User: What is the starting design, and how does it sit on its target, a DUF2158 domain-containing protein from Burkholderiales?

Target sequence: MKFEKLKPGMTVYSVGRHKMGNTTMSTVAVWPVRIVEVDSEQRRCMASWNCNKPRLFFERDVSGWREKEPMLVSSGLGRRLATREEQKAARAAVGVA

Starting binder: SKKKLFEIFFEFFESAFGAMEAREGRRKMARFFRRQKRRGVDSPEAFARALREFIREARKNEISEQLIRNIIREFLEFVRRALQ

Here is the predicted structure of the unmutated complex.
């Protein structure tokens, strides 16, 4: 996401992969990032990454974050990012209920 | 085997925790995880005990309550998928 969109108190989302135990397989995970402070002059922020103690992040880190929580779907024993069509279908189902 | 299954479950728990607590959390909990591997986590009862001990040790190391809940949730979702 663009650095200029960060605001204190905002929650954004880091997307990554982690190993599934001691295997070579991995799964997609989504980690919430709560913005605590923003330093626009230095283009850095203090944030709680996945409920950890707040620490310093730089614009390069922010560029990989997402403003909206991505949807994950099952993929074997792990999970993957949902496609746009899967997201649209899920939103339509909630709206119909 | 069931023994292997619970070992796989605990290995997943450890790797998911490491991803959620990055380097700092792994160092704080390293002795705990080594101890559990030495004892073996190879039954439902052993896993339940290891989980209770994880929560207690994590609190001692000032790991947040929300992070503790998040790792347990991620693990339970993995178990559900594995048992389908």
């Amino acid at each position: 996401m663009k650095f200029e969109k960060l605001k204190p108190g905002m929650t954004v989302y880091s997307v990554g992969r982690h190993k599934m135990g001691n295997t070579t397989m991995s799964t997609v995970a989504v980690w919430p990032v709560r913005i605590v402070e923003v330093d626009s002059e230095q283009r850095r922020c203090m944030a709680s990454w996945n409920c950890n103690k707040p620490r310093l992040f730089f614009e390069r880190d922010v560029s990989g974050w997402r403003e909206k929580e991505p949807m994950l779907v099952s993929s074997g024993l792990g999970r993957r990012l949902a496609t746009r069509e899967e997201q649209k279908a899920a939103r339509a189902a909630v709206g119909v209920a | 085997s069931k023994k292997k299954l619970f070992e796989i479950f605990f290995e997943f728990f450890e790797s998911a925790f490491g991803a959620m607590e990055a380097r700092e959390g792994r160092r704080k909990m390293a002795r705990f995880f080594r101890r559990q591997k030495r004892r073996g986590v190879d039954s439902p009862e052993a896993f339940a005990r290891a989980l209770r001990e994880f929560i207690r040790e994590a609190r001692k190391n000032e790991i947040s309550e929300q992070l503790i809940r998040n790792i347990i949730r991620e693990f339970l979702e993995f178990v559900r998928r594995a048992l389908q």

Model: It is a helical minibinder of 84 residues, with no reliably predicted placement on the target. All structures and effects here are computed, and none is measured. Each step applies swaps to the incumbent, the best binder so far.

User: What do L67F and A82S do, both in helix 4?

Model: They are expected to reduce affinity. Neither version docks convincingly, so contacts cannot say why.

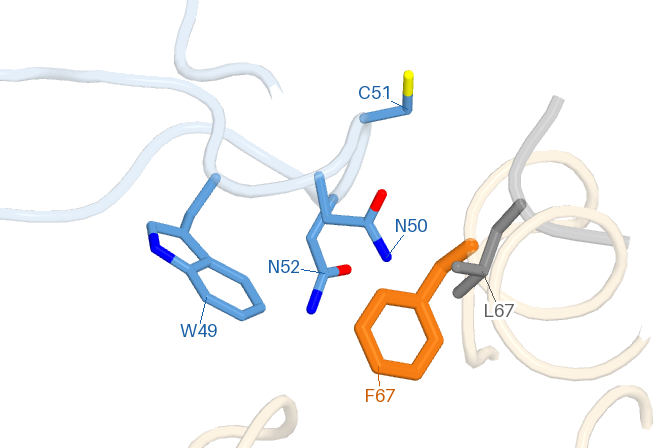
L67F near target Trp49 and Asn50 to Asn52, with the old side chain gray, the new one orange and target residues blue. Dashes in these pictures mark polar contacts in a single prediction; the description keeps to bonds found in a majority of the models.

User: And F78A with A82G, in the same helix?

Model: Reduced affinity is expected. Glycine generally destabilizes helices, but with the placement still uncertain, that is only a possible reason.

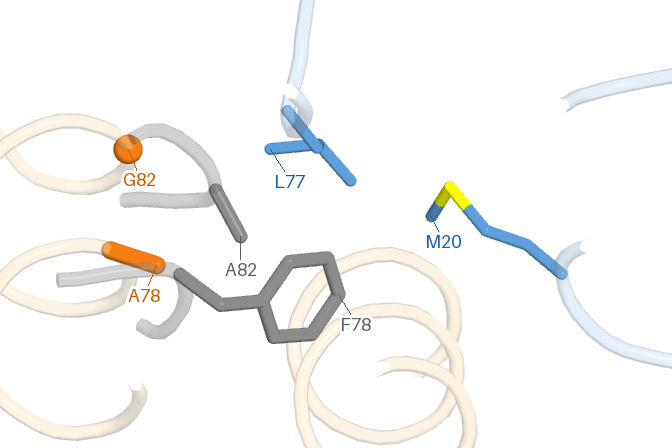
F78A and A82G with target Met20 and Leu77.

User: How about N70F and A82L?

Model: These larger, greasier helix 4 side chains are expected to reduce affinity too. No dependable interface emerges to interpret.

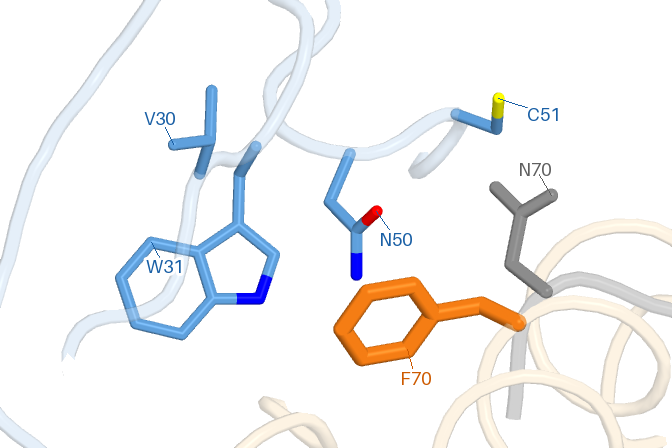
N70F with target Val30, Trp31, Asn50 and Cys51.

User: What about L67I and A82V?

Model: Affinity is expected to fall. Both are beta-branched, which helices tend to dislike, though the binding mode remains unresolved. The starting design stays the incumbent.

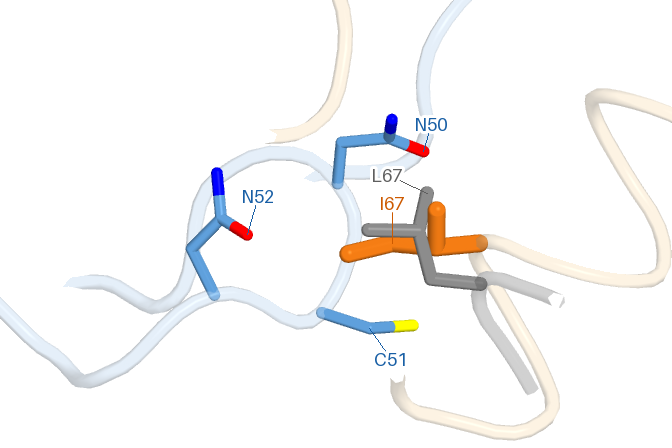
L67I with target Asn50, Cys51 and Asn52.

User: What happens with E21L and A22D, in the loop after helix 1?

Model: The pair is expected to enhance affinity greatly, and becomes the incumbent. The binder now has a credible pose: its Asp22 rests against target Asn52 and makes a backbone hydrogen bond to it, while its Leu21 grazes the same residue. The new loop may suit this polar patch, but neither swap can be credited alone.

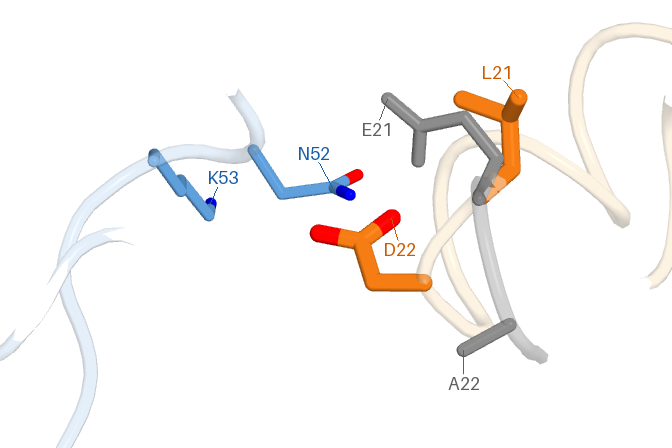
A22D and E21L with target Asn52 and Lys53.

User: What of A16K and M20R in helix 1?

Model: A large reduction in affinity is expected. Binder Ala16 skims target His18, and binder Met20 makes backbone hydrogen bonds to target Asn50 and Asn52; after the swaps, the pose is no longer trustworthy. Long, positive side chains may fit poorly on a surface already bearing lysines.

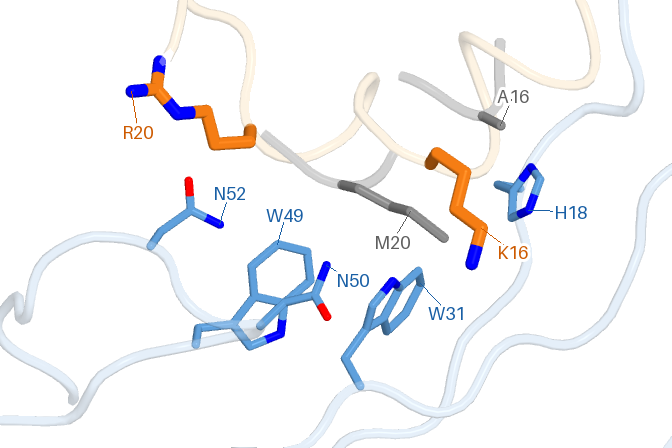
M20R and A16K laid onto the earlier design's pose, with target His18, Trp31, Trp49, Asn50 and Asn52.

User: How do G18H in helix 1 and K60R in helix 3 fare?

Model: They are expected to enhance affinity, and both carry forward. Neither position touches the target consistently, before or after, so contacts do not explain the gain. Replacing glycine might steady the helix.

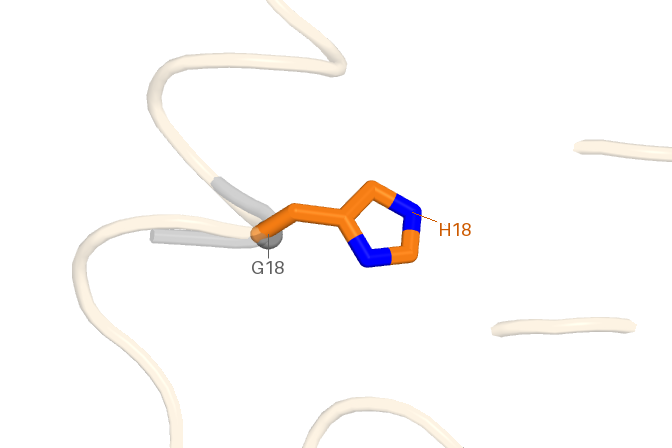
G18H, with no target residue close enough to draw.

User: And F12G with A16L, in helix 1?

Model: This step is expected to reduce affinity. Binder Phe12 lies against target Met20 and Gly21, whereas glycine only brushes Gly21. Binder Leu16, like alanine, just reaches target His18. Losing the ring's nonpolar cover is a plausible cost, and hydrogen bonds to target Trp31 and His18 also go.

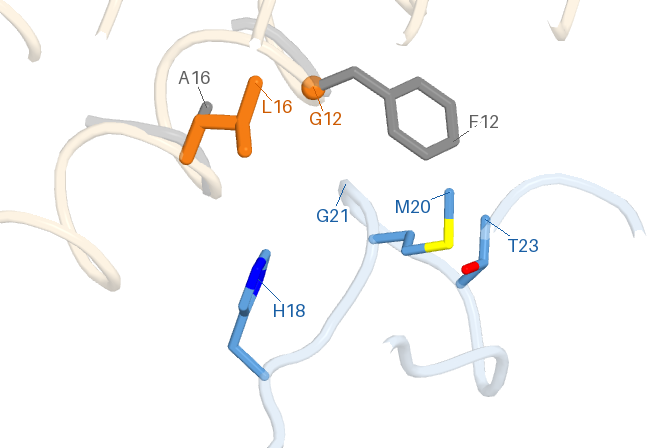
F12G and A16L with target His18, Met20, Gly21 and Thr23.

User: What do E11Q and M20I do in that helix?

Model: Expected affinity drops sharply. Yet binder Gln11 sits more snugly on target Gly21 and Asn22 than glutamate does, and binder Ile20 keeps the backbone bonds to target Asn50 and Asn52. Binder Glu74 loses its hydrogen bond to target His18, which hardly explains so large a fall.

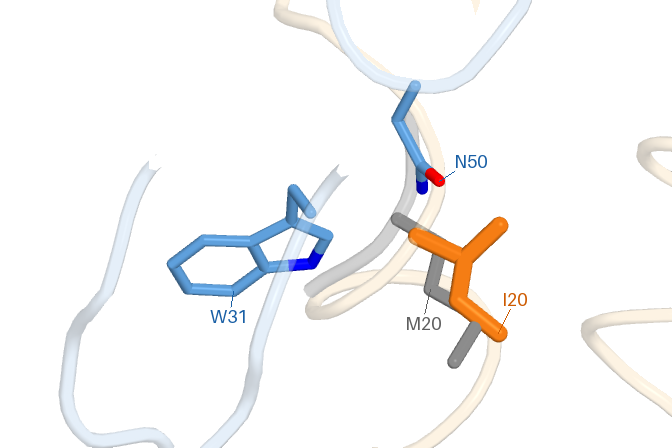
M20I with target Trp31 and Asn50.

User: What if M20I comes with L67I?

Model: That is also expected to reduce affinity greatly. The incumbent's Met20 bonds through its backbone to target Asn50 and Asn52, and its Leu67 nestles against target Cys51 and Asn52; the variant has no reliable pose. Branching near the backbone may be awkward here. Isoleucine at binder position 20 is the shared suspect, though never tested alone.

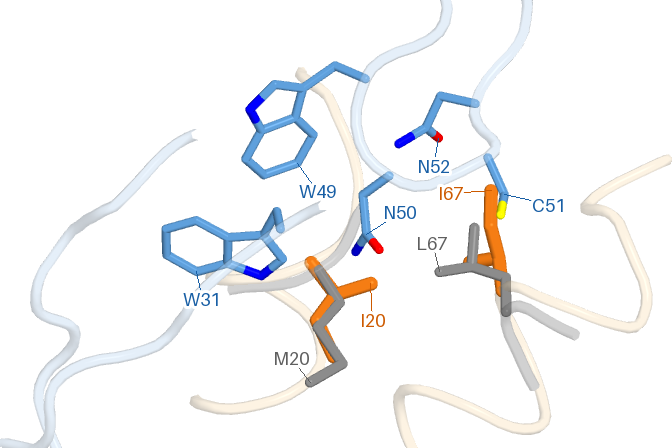
M20I and L67I with target Trp31, Trp49 and Asn50 to Asn52.

User: How about F17A in helix 1 and G25S in helix 2?

Model: Enhanced affinity is expected, making this the incumbent. Binder position 17 has no lasting target contact either way, while binder Ser25 newly grazes target Asn52. Binder Ser64 gains a hydrogen bond to the backbone of target Cys51, and binder Ala19 loses its backbone bond to target Trp31. This exchange does not clearly explain the gain.

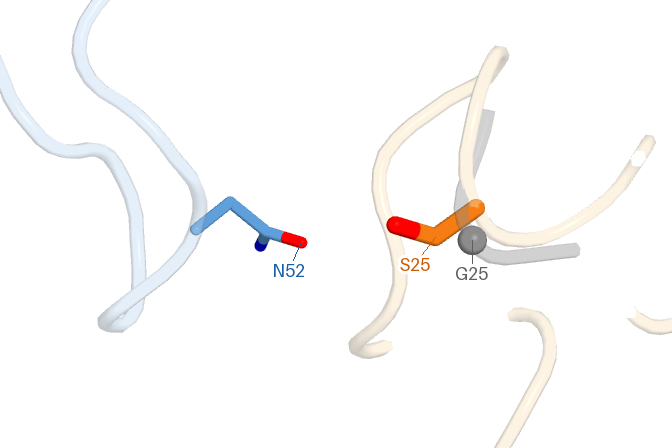
G25S with target Asn52.

User: And E11Q with F78L?

Model: Affinity is expected to stay about the same, so the incumbent holds. Binder Gln11 adds target Gly21 to its contact with Asn22. In helix 4, Leu78 only brushes target His18, Met20 and Thr27, where phenylalanine presses on Met20, and binder Glu77 loses a salt bridge to target Arg79. Gains and losses may cancel.

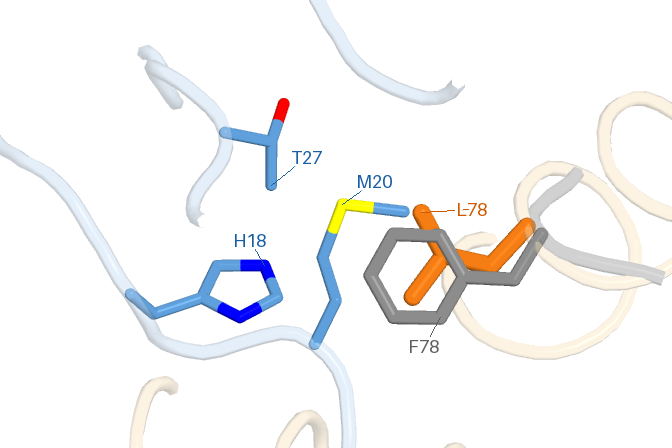
F78L with target His18, Met20 and Thr27.

User: What about E74Q and R81F in helix 4?

Model: Together they are expected to reduce affinity. Binder Glu74 hydrogen-bonds to target His18 and pairs with target Arg79; neutral glutamine merely skims His18. Binder Phe81 removes arginine's like-charge approach to target Arg79 and lies against target Met20 and Leu77 to Arg79, but gives up a hydrogen bond to target Gly78's backbone. The added packing apparently fails to repay the lost polar contacts.

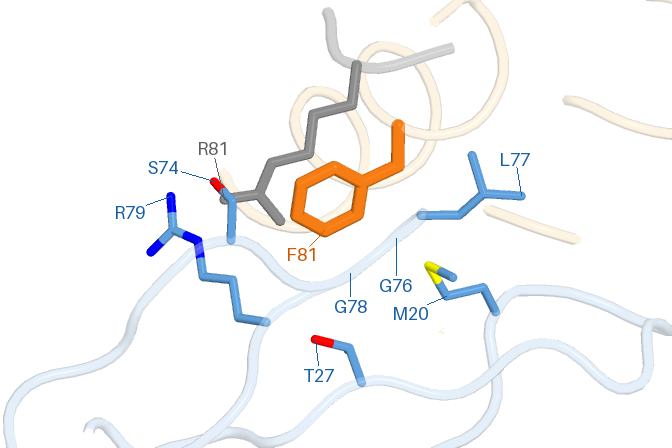
R81F with target Met20, Leu77, Gly78 and Arg79.

User: What comes of A19L in helix 1 and F78I in helix 4?

Model: They are expected to reduce affinity substantially. Binder Leu19 extends alanine's contact with target His18 to Ala29 and Trp31, and binder Ile78 still meets target Met20. However, binder Phe12 leaves target Met20 and Gly21, and binder Ser15 loses its bond to target Lys19's backbone. The bulkier leucine may pry helix 1 away, despite new contacts elsewhere.

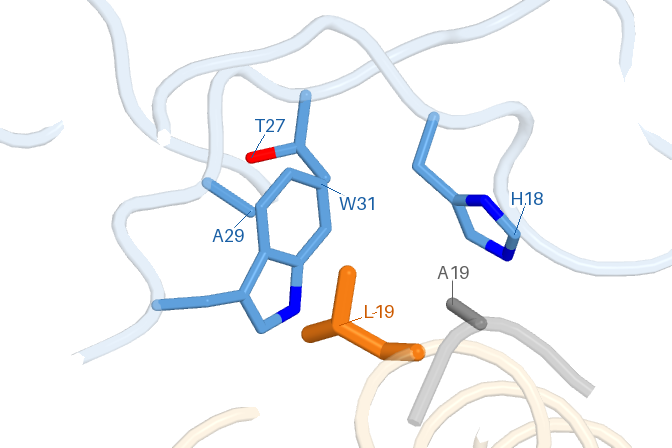
A19L with target His18, Thr27, Ala29 and Trp31.

User: And E11T with M20D, in helix 1?

Model: This pair is expected to enhance affinity and takes over as incumbent. Binder Thr11 rests on target Asn22, as glutamate does. Binder Asp20 keeps the backbone bonds to target Asn50 and Asn52 and adds a hydrogen bond to target Trp31, whose ring NH suits a short acceptor. Binder Phe12 also reaches target Met25, although binder Glu74 leaves target His18. Either swap could contribute.

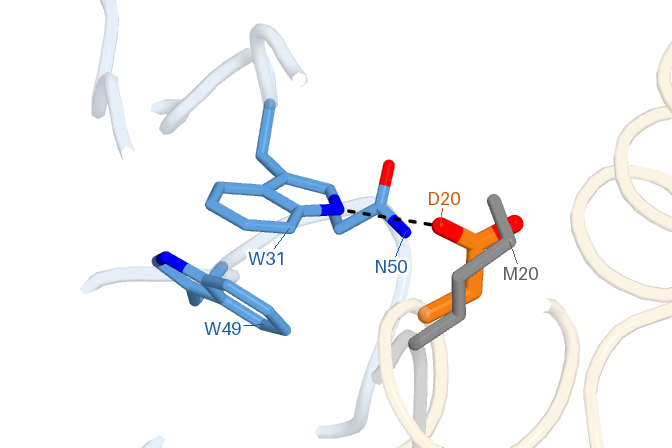
M20D with target Trp31, Trp49 and Asn50.

User: What do S15N and D20Y do there?

Model: Expected affinity goes down. Binder Ser15 hydrogen-bonds to the backbone of target Lys19 and Gly21, while asparagine keeps only the Lys19 bond. Binder Tyr20 leans on target Trp31 without aspartate's hydrogen bond, and binder Phe12 slips off target Gly21 and Met25. Smaller polar side chains seem to fit better.

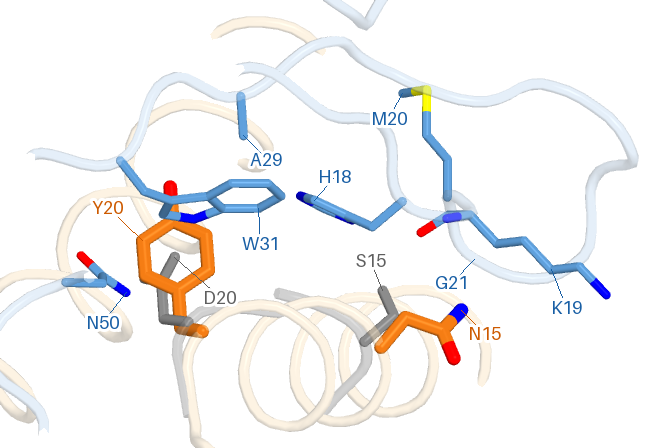
D20Y and S15N with target Lys19, Gly21, Trp31 and Asn50.

User: Which design comes out best?

Model: The one carrying E11T, F17A, G18H, M20D, E21L, A22D, G25S and K60R. It has a confidently modelled interface and is expected to enhance affinity greatly over the start.

Final binder: SKKKLFEIFFTFFESAAHADLDRESRRKMARFFRRQKRRGVDSPEAFARALREFIREARRNEISEQLIRNIIREFLEFVRRALQ

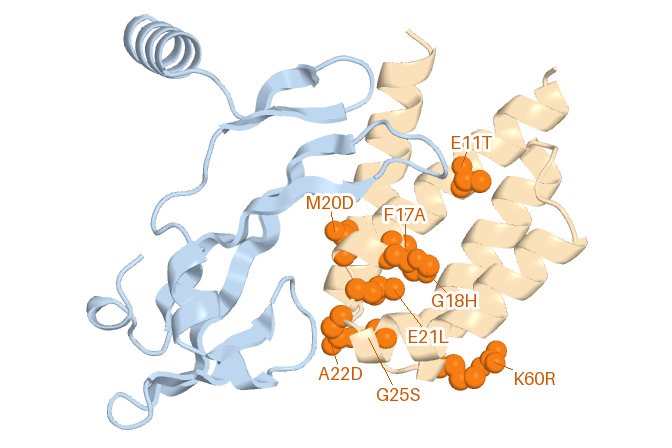
The whole final complex, with the target pale blue, the binder pale orange and side chains that differ from the start as orange spheres.

User: What does this target want from a binder?

Model: The predictions favor nonpolar cover around target Met20, from binder Phe12 and Phe78, with small residues nearby: binder Ser15 bonding to the backbone of target Lys19 and Gly21, and binder Ala19 against target His18.

They also favor polar partners for target Trp31 and the loop from Asn50 to Lys53. Binder Asp20 hydrogen-bonds to target Trp31, and binder Asp20 and Asp22 hold the loop through backbone bonds. Binder Ser64 bonds to target Cys51's backbone, binder Leu67 covers target Cys51 and Asn52, and binder Glu62 pairs with target Lys53.

They disfavor glycine at binder position 12, bulk at 15 or 19, and isoleucine, arginine or tyrosine at 20, even where packing increases. Every swap comes with a partner, so these single-position preferences remain inferences.